The site on acylphosphatase posed a mixed chemical problem. Its β-strands offered backbone groups for hydrogen bonding and a few aliphatic side chains, but these lay among acidic and basic residues, so a binder had to cover small nonpolar patches while accommodating charges of both signs. The binder was a nanobody, numbered here sequentially along its chain. All structures and outcomes were computed predictions, not laboratory measurements.

Target sequence: MSPQRIYFLVHGTVQGVNFRYFTQKKATEGGVTGWVRNTDSGKVEGEAQGSPDAIKQFLKHIDQGPSHAKVVKLDKEERDVKDGESNFEVRS

Starting nanobody: EVQLVESGGGVVQPGGSLRLSCAASGFTLSKYRSYWYRQAAGIERELIASIKSDGITNYVKSVKGRFTISRDNSENTMYLQMNSLRAEDTGLYYCAKDKGPLGYISSGTEDENDYWGQGTLVTVSS

The predicted pose of the binder on its target:
Amino acid sequence: MSPQRIYFLVHGTVQGVNFRYFTQKKATEGGVTGWVRNTDSGKVEGEAQGSPDAIKQFLKHIDQGPSHAKVVKLDKEERDVKDGESNFEVRS
Amino acid sequence: EVQLVESGGGVVQPGGSLRLSCAASGFTLSKYRSYWYRQAAGIERELIASIKSDGITNYVKSVKGRFTISRDNSENTMYLQMNSLRAEDTGLYYCAKDKGPLGYISSGTEDENDYWGQGTLVTVSS
């Protein structure tokens, strides 16, 4: 299947709970590339690229979050596929 | 036709309680993540609580411990139990349905939620 790329925005109690490293771990384990960062408004955002099935599983992990996170809402939006991306980066 | 109809709003004193209902028709409520929002005059609509298809609930900090979201699948209805109400809880309360299941991904031109109710007014005043 063709790769899919998404933007995601995570609302809730999601900063200061290891969310970014949790996201990177789940992305890497699932063959998903992209990036994640904290926003100034207290949310977590990023982009994720992989097969449709890999993205689906990635979104399940993000929606659950790490143990101290409270994910109230998860926004997801299409993005154009990027060539040559080989990792999942934690950004500051 | 998809519809969400909120009810149960009213006037209460500080420290009081209200139970809001969100009756859904035209779709199965439990297949989608659903939300409660509120809007005070002059302020943008605020997300306050969600319930997932598996029944897991989450709340923003300002209402956690005071508000409880629940769902009755046989009645296709979601509820918001509001306790220990404060003046700052005054506003128009909306329920909303997510666009689709967790795997649904919107284009950059679509609204973030598919459907909204009309709202039910909660006034907390002494």
């Amino acid at each position: 299947m063709s790769p899919q790329r998404i933007y995601f925005l995570v609302h809730g109690t999601v900063q200061g709970v290891n969310f970014r490293y949790f996201t990177q771990k789940k992305a890497t384990e699932g063959g998903v590339t992209g990036w994640v960062r904290n926003t100034d408004s207290g949310k977590v955002e990023g982009e994720a690229q992989g097969s449709p099935d890999a993205i689906k599983q990635f979104l399940k992990h993000i929606d659950q979050g790490p143990s101290h996170a409270k994910v109230v809402k998860l926004d997801k939006e299409e993005r154009d596929v990027k060539d040559g991306e080989s990792n999942f980066e934690v950004r500051s | 036709e998809v519809q969400l109809v909120e009810s149960g709003g009213g006037v209460v004193q500080p420290g009081g309680s209200l139970r809001l209902s969100c009756a859904a028709s035209g779709f199965t409520l439990s297949k989608y993540r659903s939300y409660w929002y509120r809007q005070a005059a002059g302020i943008e609509r605020e997300l306050i609580a969600s319930i997932k298809s598996d029944g897991i609930t989450n709340y923003v900090k300002s209402v956690k411990g005071r508000f409880t979201i629940s769902r009755d699948n046989s009645e296709n209805t979601m509820y918001l139990q509001m306790n220990s109400l404060r003046a700052e809880d005054t506003g128009l309360y909306y329920c909303a349905k997510d666009k689709g299941p967790l795997g649904y991904i919107s284009s950059g031109t679509e609204d973030e939620n598919d459907y909204w109710g009309q709202g039910t007014l909660v006034t907390v005043s002494s």

Each step mutated the best design so far, termed the parent sequence, which was replaced only when a variant improved on it.

Step 1 introduced Y35F/P101E/S106Y. Binder Y35 rested against target K73, P101 grazed target K76, and S106 formed backbone hydrogen bonds with target K76 and E78. The prediction was a probable wash, and the parent sequence was kept. F35 still met target K73 and Y106 retained the backbone pairing, which evidently did not require serine.

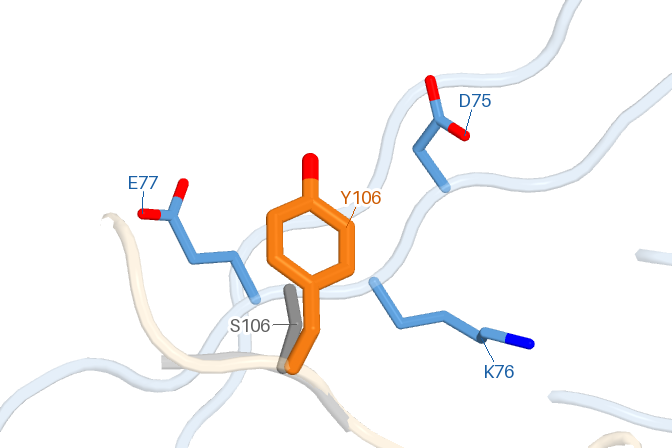
S106Y beside target D75, K76 and E77, with the old side chain gray, the new one orange and target residues blue. In every panel, a dashed line is a polar contact in that particular model; the description keeps to bonds found in a majority of the models.

Step 2 made N58D in CDR2, where the asparagine lay against target K70, V71 and V72 and hydrogen-bonded to the V71 backbone. Predicted affinity was lower than for the parent sequence. No reliable pose emerged, but aspartate lacks the amide donor and may have been unable to keep that bond.

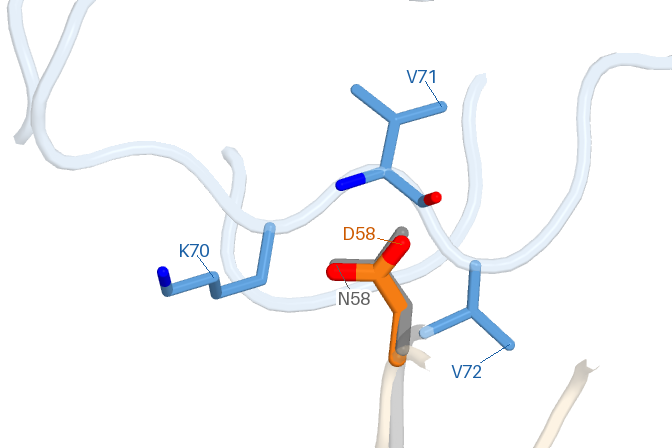
N58D beside target K70, V71 and V72.

Step 3 tested I105L in CDR3, at a side chain nestled among target I6, K76, E77 and E78. The mutation pushed modelled binding downward. The variant could not be placed with confidence, although a loss between isomers suggested that shape mattered here.

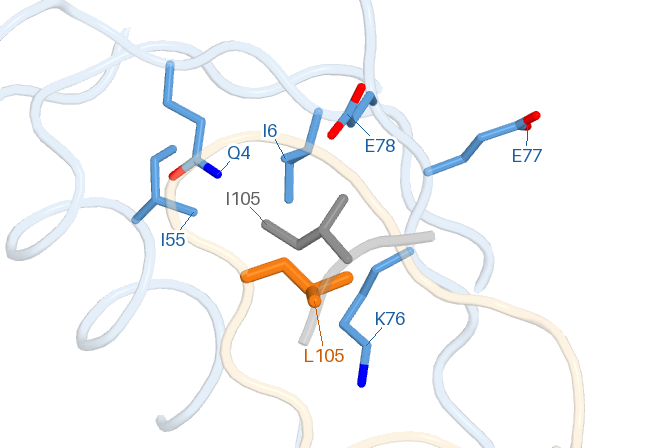
I105L laid onto the earlier design's pose, near target I6, K76, E77 and E78.

Step 4 combined R33K/Y35L/K52R. Binder R33 and K52 both formed salt bridges with target D63, R33 also bonded to the backbone of target V71 and V72, and Y35 contacted target K73. The variant was predicted to be a far poorer binder, and its pose was uncertain. Charge was conserved, so geometry was a plausible cause, though no single mutation could be blamed.

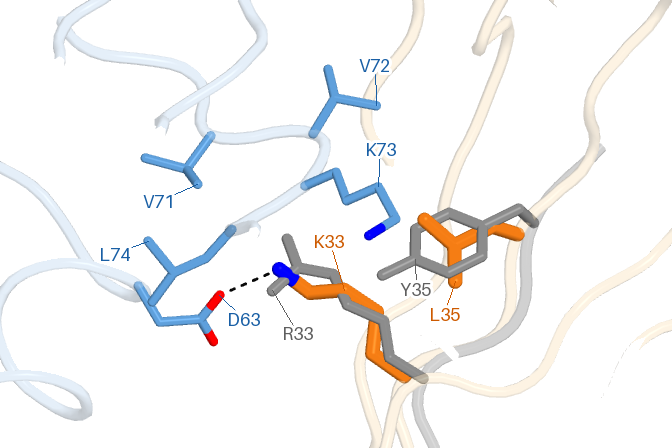
R33K/Y35L near target D63, V71, V72 and K73.

Step 5 introduced L102I/Y104I/E112D. Binder L102 lay against target L59, K60 and D63, with its backbone bonded to target K76. Binder Y104 only brushed target K76, as E112 did target K73 and D75. The prediction was a probable impairment. Without a dependable pose, the contacts offered no explanation.

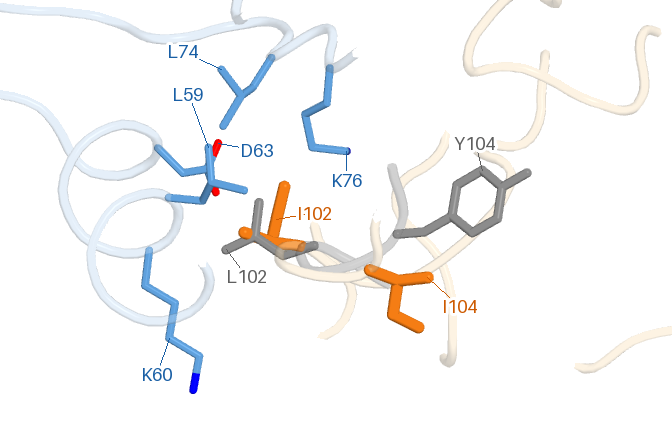
L102I/Y104I near target L59, K60, D63 and K76.

Step 6, R33L/Y35R/G108R, replaced the arginine bridging to target D63, the tyrosine on target K73, and a glycine whose backbone bonded to target E77. Computed affinity was far lower. The new contacts were unresolved, but leucine cannot form a salt bridge, and an arginine near target K73 may have added repulsion.

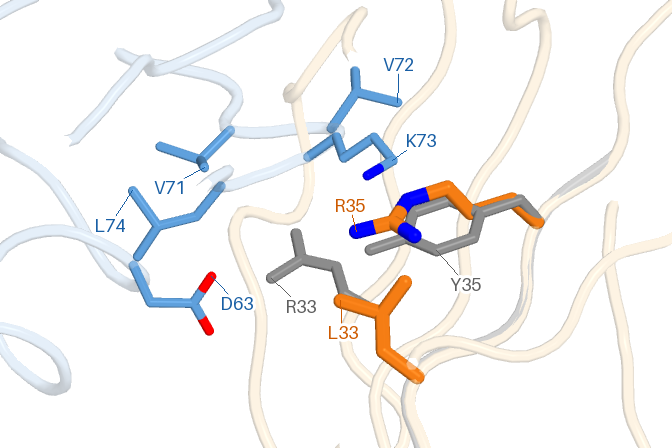
R33L/Y35R laid onto the earlier design's pose, near target D63, V71, V72 and K73.

Step 7 made Y35M/S50G/Y104R. Binder S50 touched target V72 and hydrogen-bonded to its backbone, while the tyrosines met target K73 and, lightly, K76. The set moved predicted binding downward and left no trustworthy pose. Loss of the serine hydroxyl was one possible contributor.

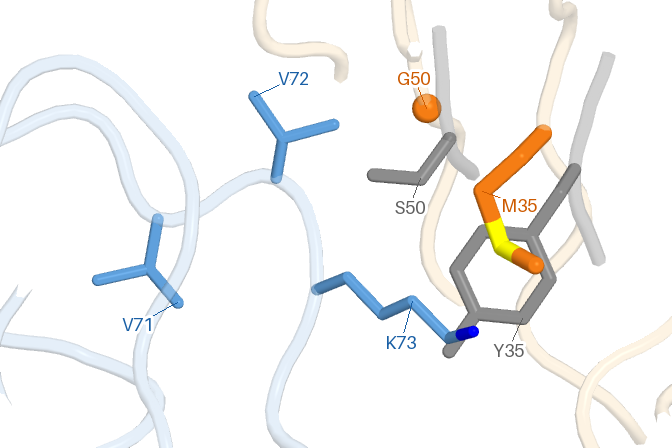
Y35M/S50G beside target V71, V72 and K73.

Step 8, S50M/L102Y/S106E, altered the serine on target V72, the leucine against target L59, K60 and D63, and the serine paired with target K76 and E78. The variant was expected to bind far more poorly than the parent sequence. Its placement was uncertain; the larger side chains may have crowded the interface.

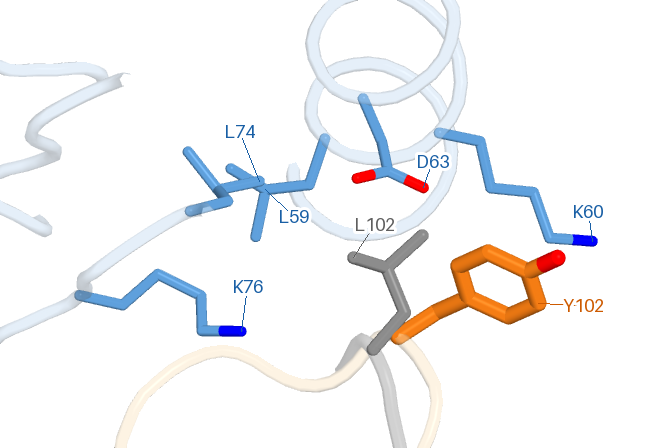
L102Y near target L59, K60, D63 and K76.

Step 9 tested L102E alone, putting a charge where leucine had contacted target L59, K60 and D63. The prediction was a probable improvement, and the variant became the parent sequence. E102 lost the leucine's contacts and sat near the like-charged target D63, so the modelled contacts did not explain the gain.

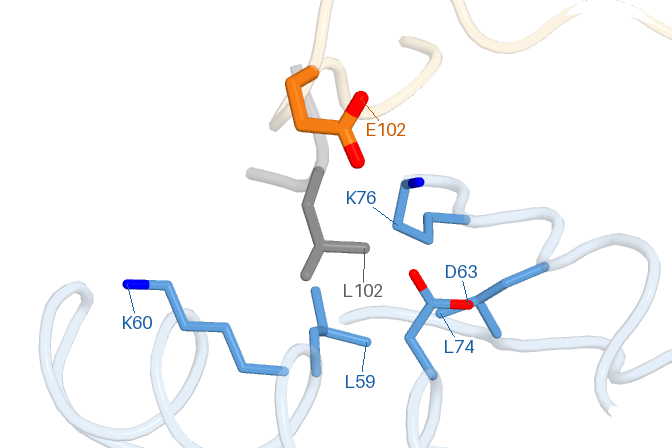
L102E near target L59, K60, D63 and K76.

Step 10 introduced D54S/N58V/D114L. Neither aspartate had a persistent target contact, whereas N58 touched target V71 and V72 and bonded to the V71 backbone. Predicted affinity was higher, and all three mutations were carried forward. V58 lay against target K70, V71 and V72, L114 reached target K73, and S54 remained free. Added nonpolar contact may have outweighed the loss of hydrogen bonds from N58 and from binder Y37 to target K73, but the contributions were not separated.

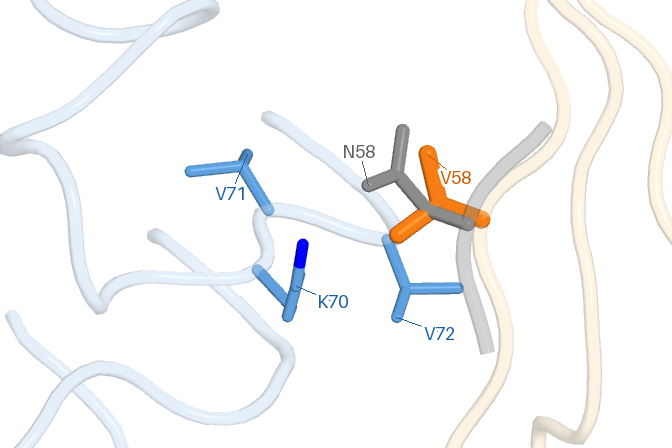
N58V beside target K70, V71 and V72.

Step 11 made S50T, adding a methyl group to the serine bonded to the target V72 backbone. This drove predicted binding sharply downward, with no reliable pose. The position probably needed a hydroxyl in very little space, a reading consistent with the earlier glycine and methionine variants.

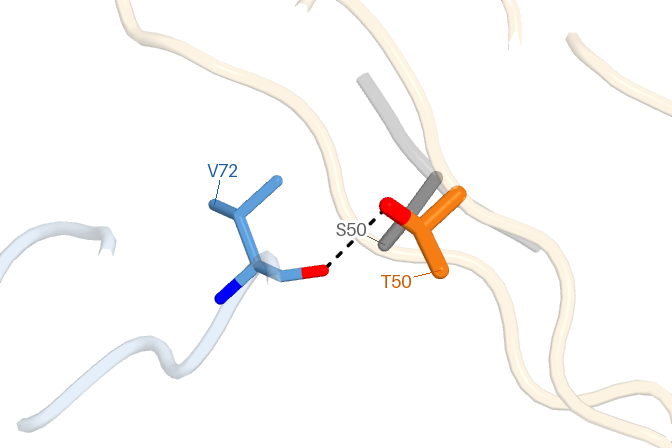
S50T beside target V72.

Step 12 repeated I105L in the current parent sequence, where the isoleucine still contacted target I6, K76, E77 and E78. The variant was modelled as a far poorer binder. L105 touched target Q4, I6 and K76 but no longer E77 or E78, and binder S106 lost its backbone pairing with target K76. Moving the side-chain branch apparently disturbed the neighboring main chain.

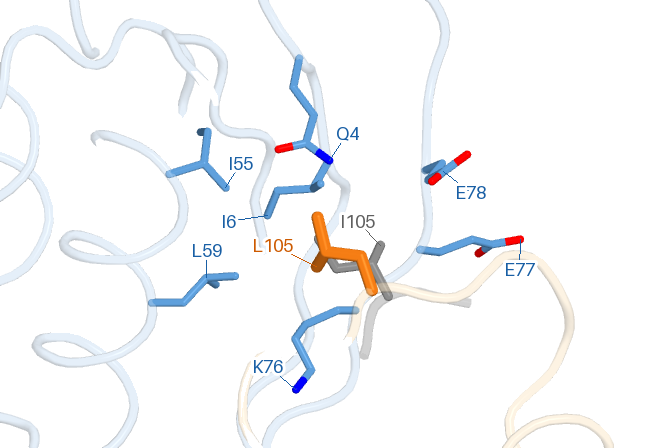
I105L near target Q4, I6, K76, E77 and E78.

Step 13, I105Y, placed an aromatic ring at the same position beside target I6. The prediction was a probable impairment, and a large one. Y105 instead lay against target L59 and K76, while binder K52 lost its salt bridge to target D63 and S106 its pairing with target E78. The ring probably did not fit the isoleucine's niche.

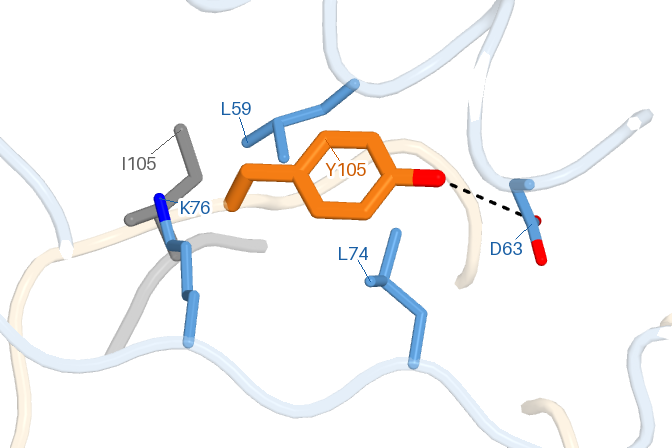
I105Y with the old binder laid onto the new pose, near target L59, D63, L74 and K76.

Step 14 combined R33M/S107D/E110N. Binder R33 linked target D63, V71 and V72, and S107 grazed target E77. Binder E110 hydrogen-bonded to target H11 and lay against the like-charged target D75. Computed affinity was far lower, and the pose was unresolved. Loss of the arginine's polar network was a likely cause, though it was not isolated.

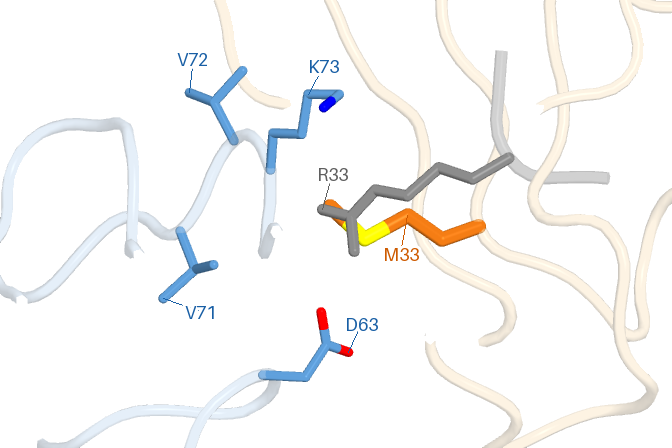
R33M near target D63, V71, V72 and K73.

Step 15, V58I/I105E/S106T, changed the valine on target K70, V71 and V72 and the two CDR3 residues lying along target K76 to E78. The set pushed modelled binding steeply downward. I58 kept the valine's contacts, but E105 only skimmed target K56 and K76, and T106 retained just a backbone bond to target K76. The damage therefore seemed to lie in CDR3, where a carboxylate had replaced a nonpolar anchor.

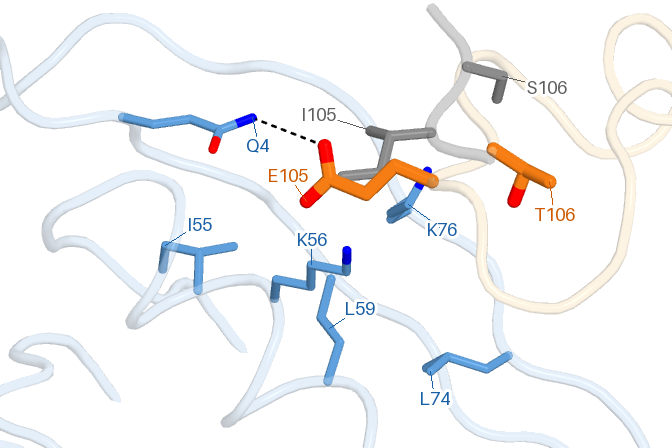
I105E/S106T with the old binder laid onto the new pose, near target K56, L59, L74 and K76.

Step 16 made R33L/Y35Q/S107R, at residues that respectively bridged to target D63, rested on target K73 and brushed target E77. The variant was predicted to bind far more poorly and had no dependable pose. This matched every other set that removed R33, although each carried additional mutations.

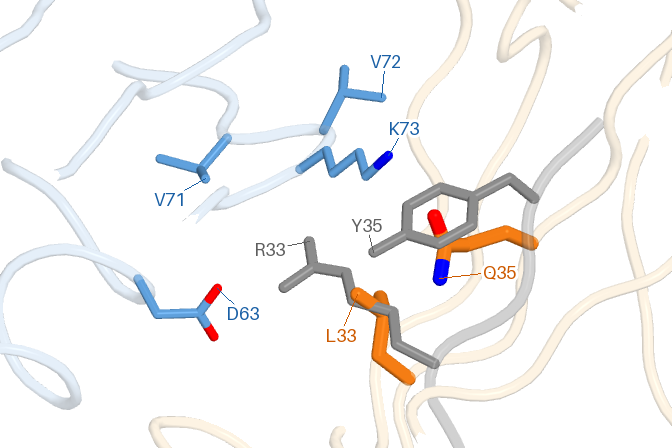
R33L/Y35Q near target D63, V71, V72 and K73.

Step 17 introduced Y104W/G108A/E110D. Binder Y104 lightly touched target K76, the G108 backbone bonded to target E77, and E110 contacted target H11 and D75. The prediction was a probable improvement, and the set was adopted. W104 gained a backbone hydrogen bond to target K76, A108 only grazed target E77 to R79, and D110 made no lasting contact. The new bond and relief of repulsion from target D75 may have offset the bonds lost, but no mutation could be credited alone.

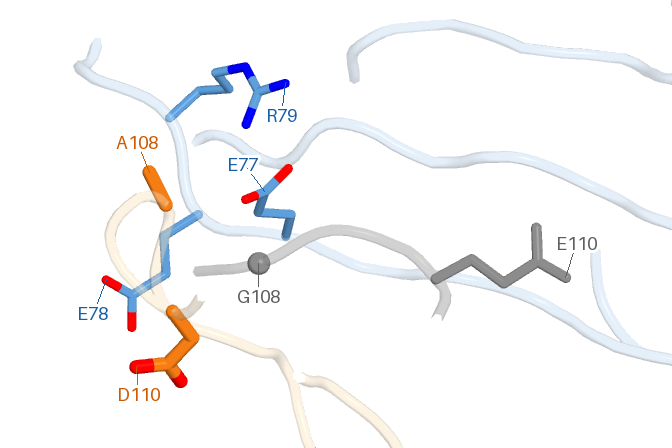
G108A/E110D with the old binder laid onto the new pose, near target E77, E78 and R79.

The best design overall carried D54S/N58V/L102E/Y104W/G108A/E110D/D114L. It was predicted to bind far better than the starting nanobody, with moderate confidence in its modelled interface.

Final nanobody: EVQLVESGGGVVQPGGSLRLSCAASGFTLSKYRSYWYRQAAGIERELIASIKSSGITVYVKSVKGRFTISRDNSENTMYLQMNSLRAEDTGLYYCAKDKGPEGWISSATDDENLYWGQGTLVTVSS

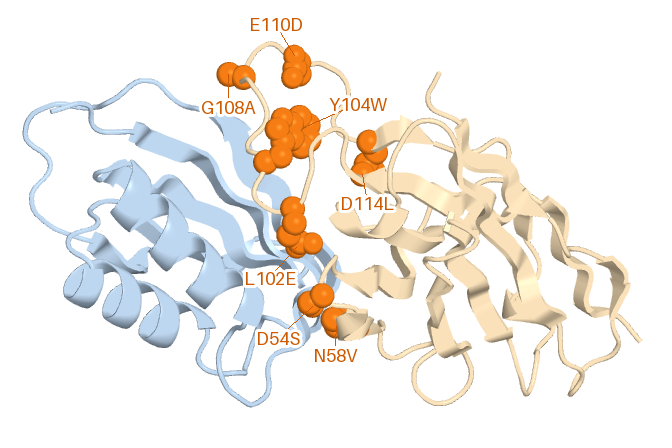
The final complex, with the target pale blue, the binder pale orange and side chains that differ from the start as orange spheres.

The predictions favored a binder that engaged the target's strand backbone in two places. At target V71 and V72, this meant arginine at binder position 33 and a small serine at 50, with R33 and K52 also pairing with target D63. At target K76 to E78, it meant isoleucine at binder position 105 and backbone hydrogen bonds from 104 and 106. Nonpolar or aromatic side chains at binder positions 35, 47, 58 and 114 covered target K70 to K73, and glutamate was preferred to leucine at binder position 102 for reasons the contacts did not reveal. In the binder, the predictions disfavored aspartate at 58, enlarging S50, reshaping or charging I105, and every combination that replaced R33.